User: The target is an ECF-subfamily RNA polymerase sigma-24 subunit from Odoribacteraceae.

Target sequence: MNKEILFEDIRCGNLSAFEALFRQYYPSMCVIAGKLVANREVAEDIVQDVFIRLWEKKAEYDKIPDFRTFLYVAVRNLCYNYLRDKKKTIDFSQIELSDKQLSFQEQLIQEETYRLISNAIAELPVQSGKIMRLALEGKQNKEISEILGIAVTTVKTLKYNALKMLKNSLKGYFPVLLYILFRKK

Starting minibinder: MSFDPYDIALLAFRSIVESFKSGDNFEDQFEAFKDIFDPDKEELKSLFGVDSDEELDEALREIFEFLRQ

Predicted structure:
Amino acid sequence: MNKEILFEDIRCGNLSAFEALFRQYYPSMCVIAGKLVANREVAEDIVQDVFIRLWEKKAEYDKIPDFRTFLYVAVRNLCYNYLRDKKKTIDFSQIELSDKQLSFQEQLIQEETYRLISNAIAELPVQSGKIMRLALEGKQNKEISEILGIAVTTVKTLKYNALKMLKNSLKGYFPVLLYILFRKK
Amino acid sequence: MSFDPYDIALLAFRSIVESFKSGDNFEDQFEAFKDIFDPDKEELKSLFGVDSDEELDEALREIFEFLRQ
Repeated sequence: MNKEILFEDIRCGNLSAFEALFRQYYPSMCVIAGKLVANREVAEDIVQDVFIRLWEKKAEYDKIPDFRTFLYVAVRNLCYNYLRDKKKTIDFSQIELSDKQLSFQEQLIQEETYRLISNAIAELPVQSGKIMRLALEGKQNKEISEILGIAVTTVKTLKYNALKMLKNSLKGYFPVLLYILFRKK
Repeated sequence: MSFDPYDIALLAFRSIVESFKSGDNFEDQFEAFKDIFDPDKEELKSLFGVDSDEELDEALREIFEFLRQ
């Protein structure tokens, strides 16, 4: 029988279970972090700090039902904090692991995705941005044409160009967007 | 104004799928869809909680079929 790593074993201080978790995920998390921060030493430090924090705070968590998702979110969040601030110290205090773990993981993914998409939309030409906001509200091209006072053919052209620009802006974030679709089917 | 990331993902990926030629068969279109994500394959396996390319391909096929609706 294949043995899954159970969080309860780690929570109880089972060092062998924690070592198994580390060996299973550390290499892949370093690859992910390395892609994000483009600095191998920083990437390794971030991933190590995630595992150290998990071990230090293990008694404060109720459960972690999906280690891969939990570790990915923690690593990605800290990589983005590093890139945004580029300061001496990476602050891990904002990571809270509790009974709300699934909701917390989902919130982190959604907040990062919202930030990225909002920035991408904000970089669109003004008219294209207006069209995309209306399209996201569910407006059809005819409705957008009426609201903005422009031809339907112009709406179609600007919408197509806006989507093309968004694809380019979000290229590195497609995995997160695709995960959101996969989760909801 | 706040936008649901699901709606944005749906809009973006549906627009990609709609750009495929309607005359191509399903498998050719699916291969083109997979090619978009080939550079992100390892990150996707991590996110989806799958260990093999075959498992990832199954997940991507489900998403692709959903997007074509």

All structures and binding outcomes here are computed, not measured.

What does the binder mutation I8V do?

Expert: I8V is predicted to improve binding, and this variant becomes the reference. Valine sits in helix 1 against target I117 and L136, just as isoleucine does, while elsewhere binder L60 loses touch with target L178. The smaller side chain may fit more comfortably, but the contacts do not explain the gain.

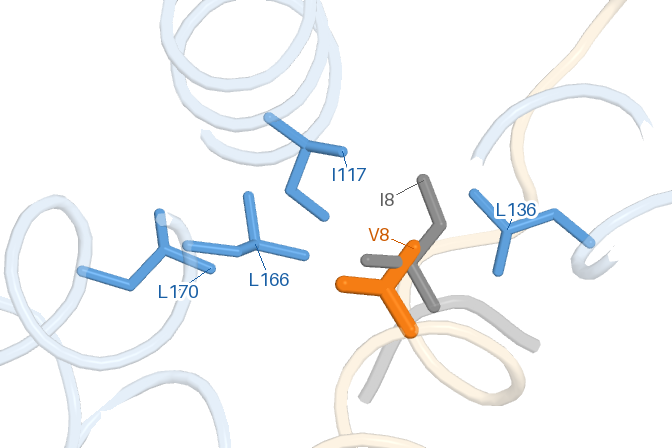
I8V, with the old side chain in gray, the new one in orange, and target I117, L136, L166 and L170 in blue. Only one of the repeated predictions is pictured each time, with dashes for its possible hydrogen bonds; the description keeps to bonds found in a majority of the models.

User: What about F13H together with L47F?

Expert: The pair is predicted to impair binding severely, so the reference stands. In it, F13 on helix 1 meets target F174, L177, L178 and L181, and L47 on helix 3 meets target Y72, P175 and Y179. The variant cannot be placed reliably. Polar histidine may suit that oily patch poorly, or phenylalanine may crowd its site, but their effects cannot be separated.

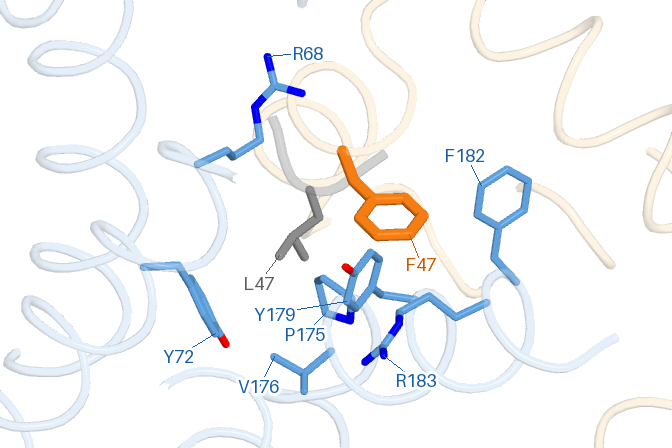
L47F overlaid on the reference pose, near target Y72, P175, V176 and Y179.

User: How does P5S fare?

Expert: It is predicted to impair binding greatly and is dropped. P5, at the start of helix 1, rests against target T113, Y114 and I117, whereas the serine variant has no dependable bound position. Proline's ring plausibly both supplies nonpolar surface and steadies the helix start.

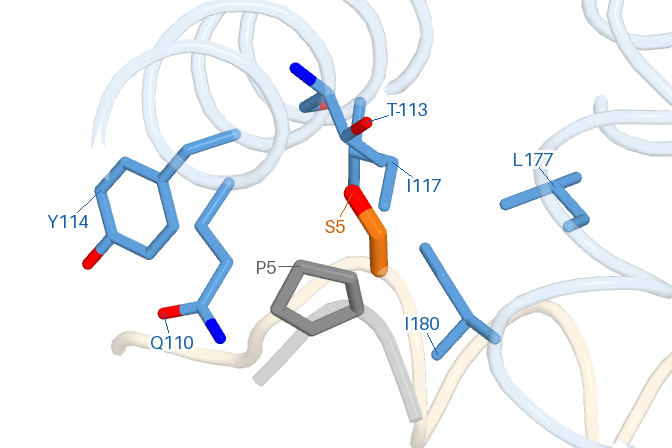
P5S overlaid on the reference pose, near target Q110, T113, Y114 and I117.

User: And F3M?

Expert: F3M is predicted to impair binding, so F3 stays. From the binder's opening loop, its ring reaches target I121, R133 and L136. Methionine's contacts are unknown because the variant's placement is uncertain, but a flexible chain may fill this site less well than a rigid ring.

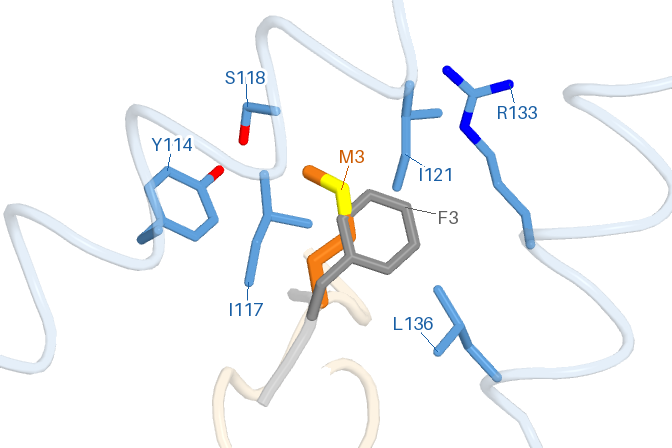
F3M among target I117, I121, R133 and L136.

User: What happens with L44Y?

Expert: Tyrosine here is predicted to impair binding, and leucine is kept. Either residue touches target P175 and L178 from helix 3, but binder I16, D40 and I63 lose their respective contacts with target F174, P175 and K185. The larger ring may nudge the surrounding interface apart.

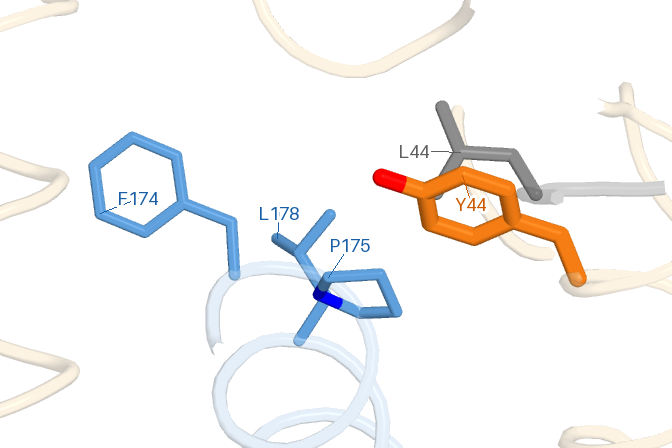
L44Y beside target F174, P175 and L178.

User: What do M1P and A12L do together?

Expert: They are predicted to improve binding greatly, and both enter the reference. In helix 1, A12 only grazes target K167, while L12 lies against L166, K167 and F174, probably filling a hydrophobic gap. At the binder's tip, P1 meets target Y114 more fully than M1 does. Binder F3 also trades target R133 for Y114, I117 and S118, while binder L11 and F66 let go of target L163 and K185. Neither mutation can take the credit alone.

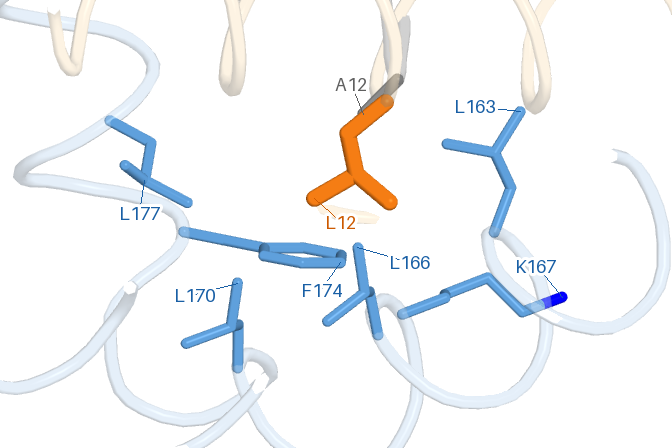
A12L among target L163, L166, K167 and F174.

User: How does S46E compare?

Expert: Predicted binding is about unchanged, so the reference keeps serine. S46 in helix 3 has no consistent partner, whereas glutamate touches target I32 and Y72 and hydrogen-bonds to the latter. The cost of drawing a charged group out of water may offset those contacts.

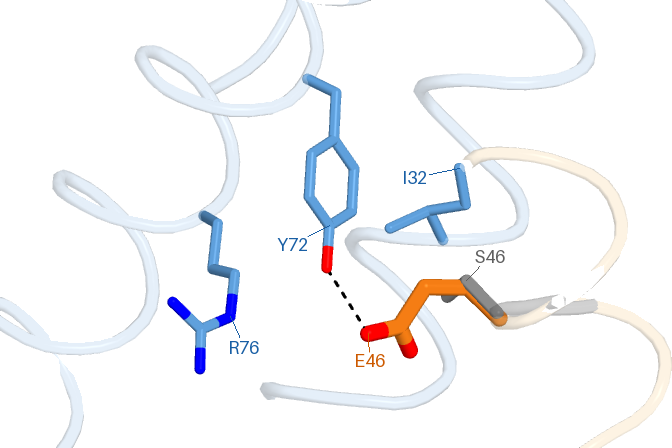
S46E near target I32, Y72 and R76, with the old binder overlaid on the new pose.

User: And L12I?

Expert: It is predicted to leave binding much the same, and L12 stays. Of leucine's target partners, L166, K167 and F174, isoleucine retains only F174. However, binder L11 regains target L163 and binder S15 hydrogen-bonds to target K167, which may compensate.

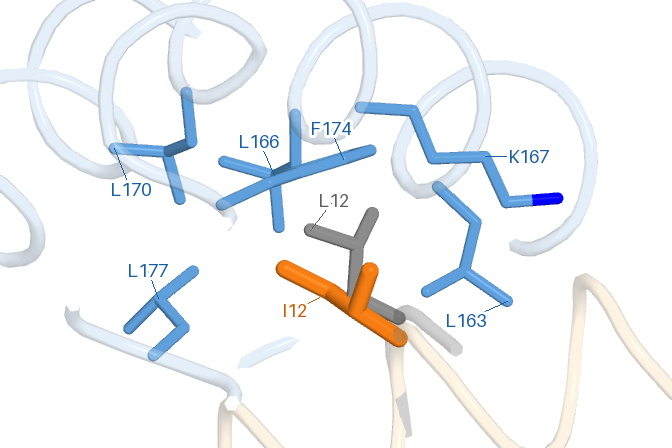
L12I beside target L163, L166, K167 and F174.

User: What is the effect of F13Y?

Expert: This mutation is predicted to impair binding and is not kept. Tyrosine preserves the ring's contacts with target F174, L177, L178 and L181 and adds a hydrogen bond to the F174 backbone. Binder S15 also bonds to target K167, but binder L12 loses target F174. Making room for the hydroxyl may disturb neighbouring packing by more than the bonds repay.

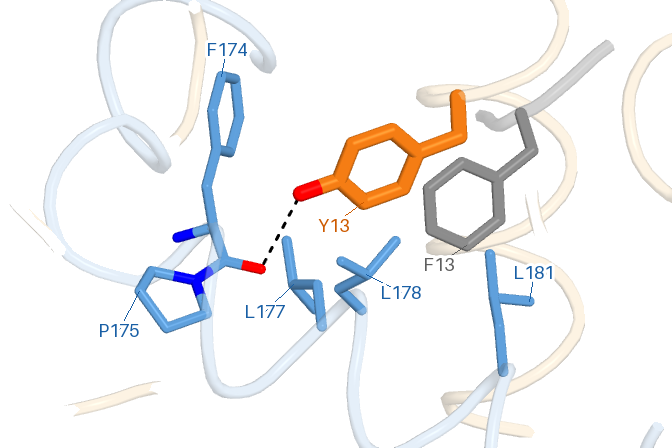
F13Y among target F174, L177, L178 and L181.

User: What about S19E?

Expert: S19E is predicted to improve binding and joins the reference. Serine on helix 1 makes no lasting contact, but glutamate forms a salt bridge with target K167, the likely source of the gain. Elsewhere, binder S15 hydrogen-bonds to the same lysine, and target Q110 gains a hydrogen bond from binder D4 and a contact from binder P5.

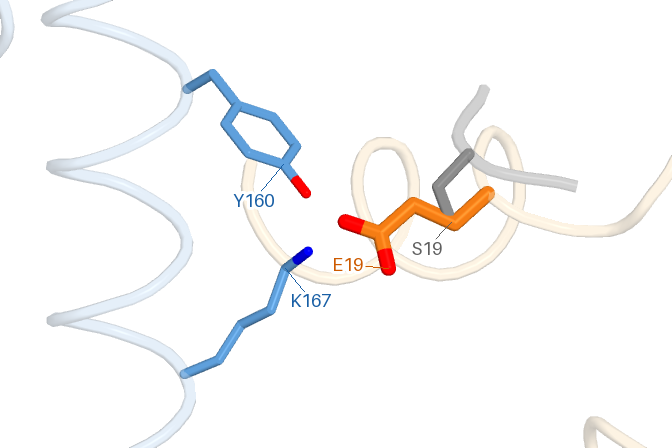
S19E with target Y160 and K167.

User: How does the variant with D4E and L12F do?

Expert: Together they are predicted to impair binding sharply, and neither is kept. In the opening loop, E4 lacks D4's hydrogen bond to target Q110. Binder F12 touches target L163 instead of L166, K167 and F174, suggesting that the ring does not fit leucine's niche. Binder E43 also loses target I32. Either mutation, or both, could be responsible.

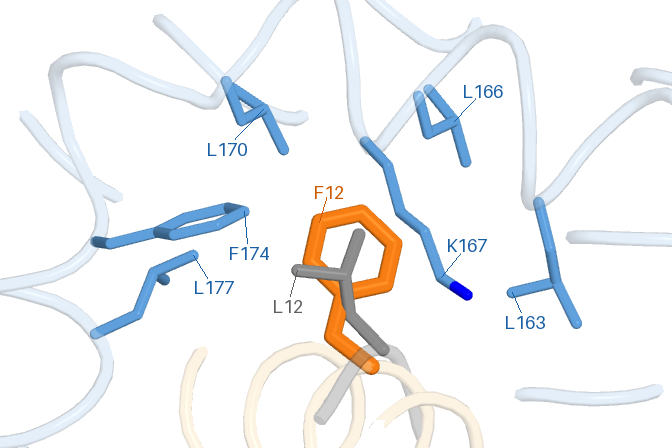
L12F near target L163, L166, K167 and F174.

User: And F13L with E19Q?

Expert: This combination is predicted to impair binding heavily, leaving the reference in place. L13 holds target L177, L178 and L181 but misses F174, and neutral Q19 merely brushes target K167, with no salt bridge. Binder D4 and P5 lose target Q110, and binder L12 loses target K167, although helix 3 gains contacts with target R68 and Y72. Both the missing ring and the missing charge may matter, in unknown proportions.

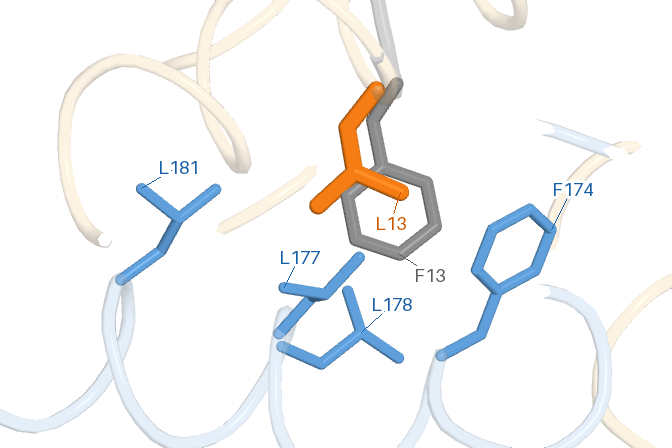
F13L beside target F174, L177, L178 and L181.

User: What does F48Y do?

Expert: The added hydroxyl is predicted to impair binding, so F48 remains. From helix 3, phenylalanine contacts target L178, Y179 and F182, while tyrosine keeps only the last two. Binder L44 also loses target L178, and binder L47 loses target I32. A polar tip may shift the ring on this hydrophobic surface.

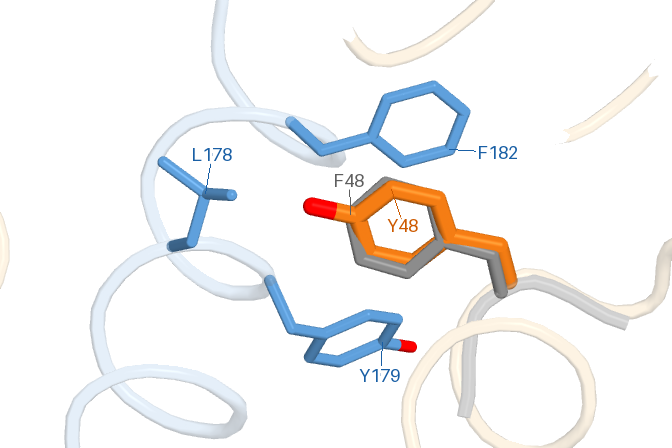
F48Y with target L178, Y179 and F182.

User: How about P5L?

Expert: P5L is predicted to impair binding and is set aside. Leucine retains proline's target partners Q110, T113 and Y114 and adds I180. New contacts appear farther away, including a salt bridge from binder D40 to target K35, but binder D4 loses its bond to target Q110 and binder L47 loses target I32. Since serine also fares poorly, proline's backbone constraint may matter more than added contact.

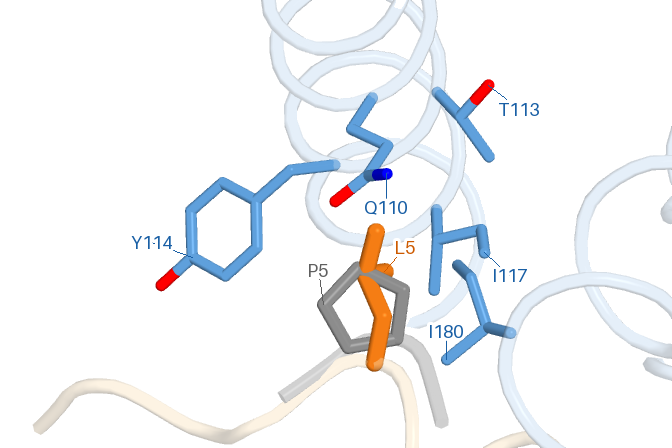
P5L among target Q110, T113, Y114 and I180.

User: What happens with L44E?

Expert: Glutamate here is predicted to impair binding, so the reference keeps leucine. E44 still touches target P175 but loses L178, and binder S15, D40 and E43 lose their respective links to target K167, P175 and I32. Taken with L44Y, this suggests a site suited to a medium-sized nonpolar side chain.

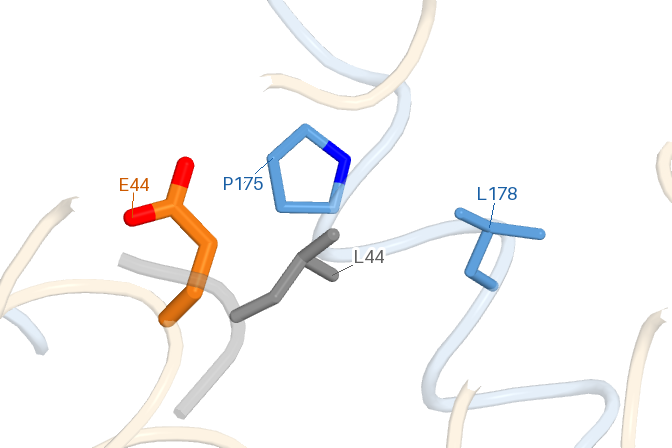
L44E beside target P175 and L178.

User: Which design ranks best overall?

Expert: The variant carrying M1P, I8V, A12L and S19E, which together are predicted to improve binding greatly over the start. Its interface is modelled with confidence.

Final sequence: PSFDPYDVALLLFRSIVEEFKSGDNFEDQFEAFKDIFDPDKEELKSLFGVDSDEELDEALREIFEFLRQ

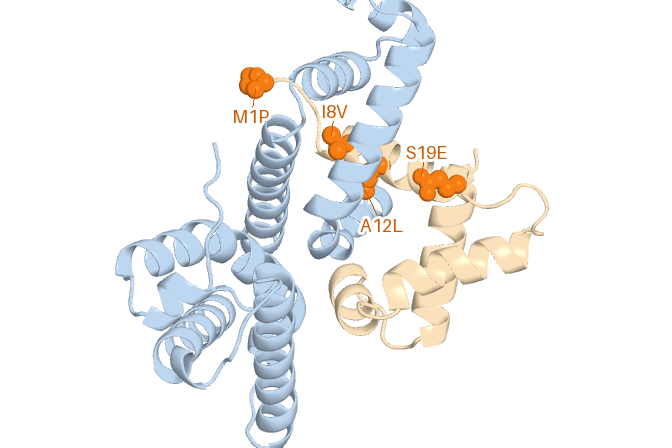
The final complex, with the target in pale blue, the binder in pale orange, and the side chains from M1P, I8V, A12L and S19E as orange spheres.

User: What does this target want from a binder?

Expert: The predictions favor close hydrophobic coverage of the target helix from F174 to F182. Binder F13 is central, supported by L44, L47 and F48, with phenylalanine preferred at 13 and 48 and leucine at 44. Binder position 12 suits leucine or isoleucine against target F174. Toward target T113 to I121 and L136, the favored binder residues are an aromatic F3, a rigid P5 and a compact V8. An acidic side chain at binder position 19 is favored for pairing with target K167.

The predictions argue against hydroxyls on the rings at 13 and 48, a bulky or acidic residue at 44, and the tested replacements of F3 and P5. Histidine or leucine at 13 and phenylalanine at 12 or 47 are suspect, though each appears only alongside another mutation. Extra contacts or hydrogen bonds alone do not ensure better predicted binding, especially when they disturb the existing hydrophobic fit.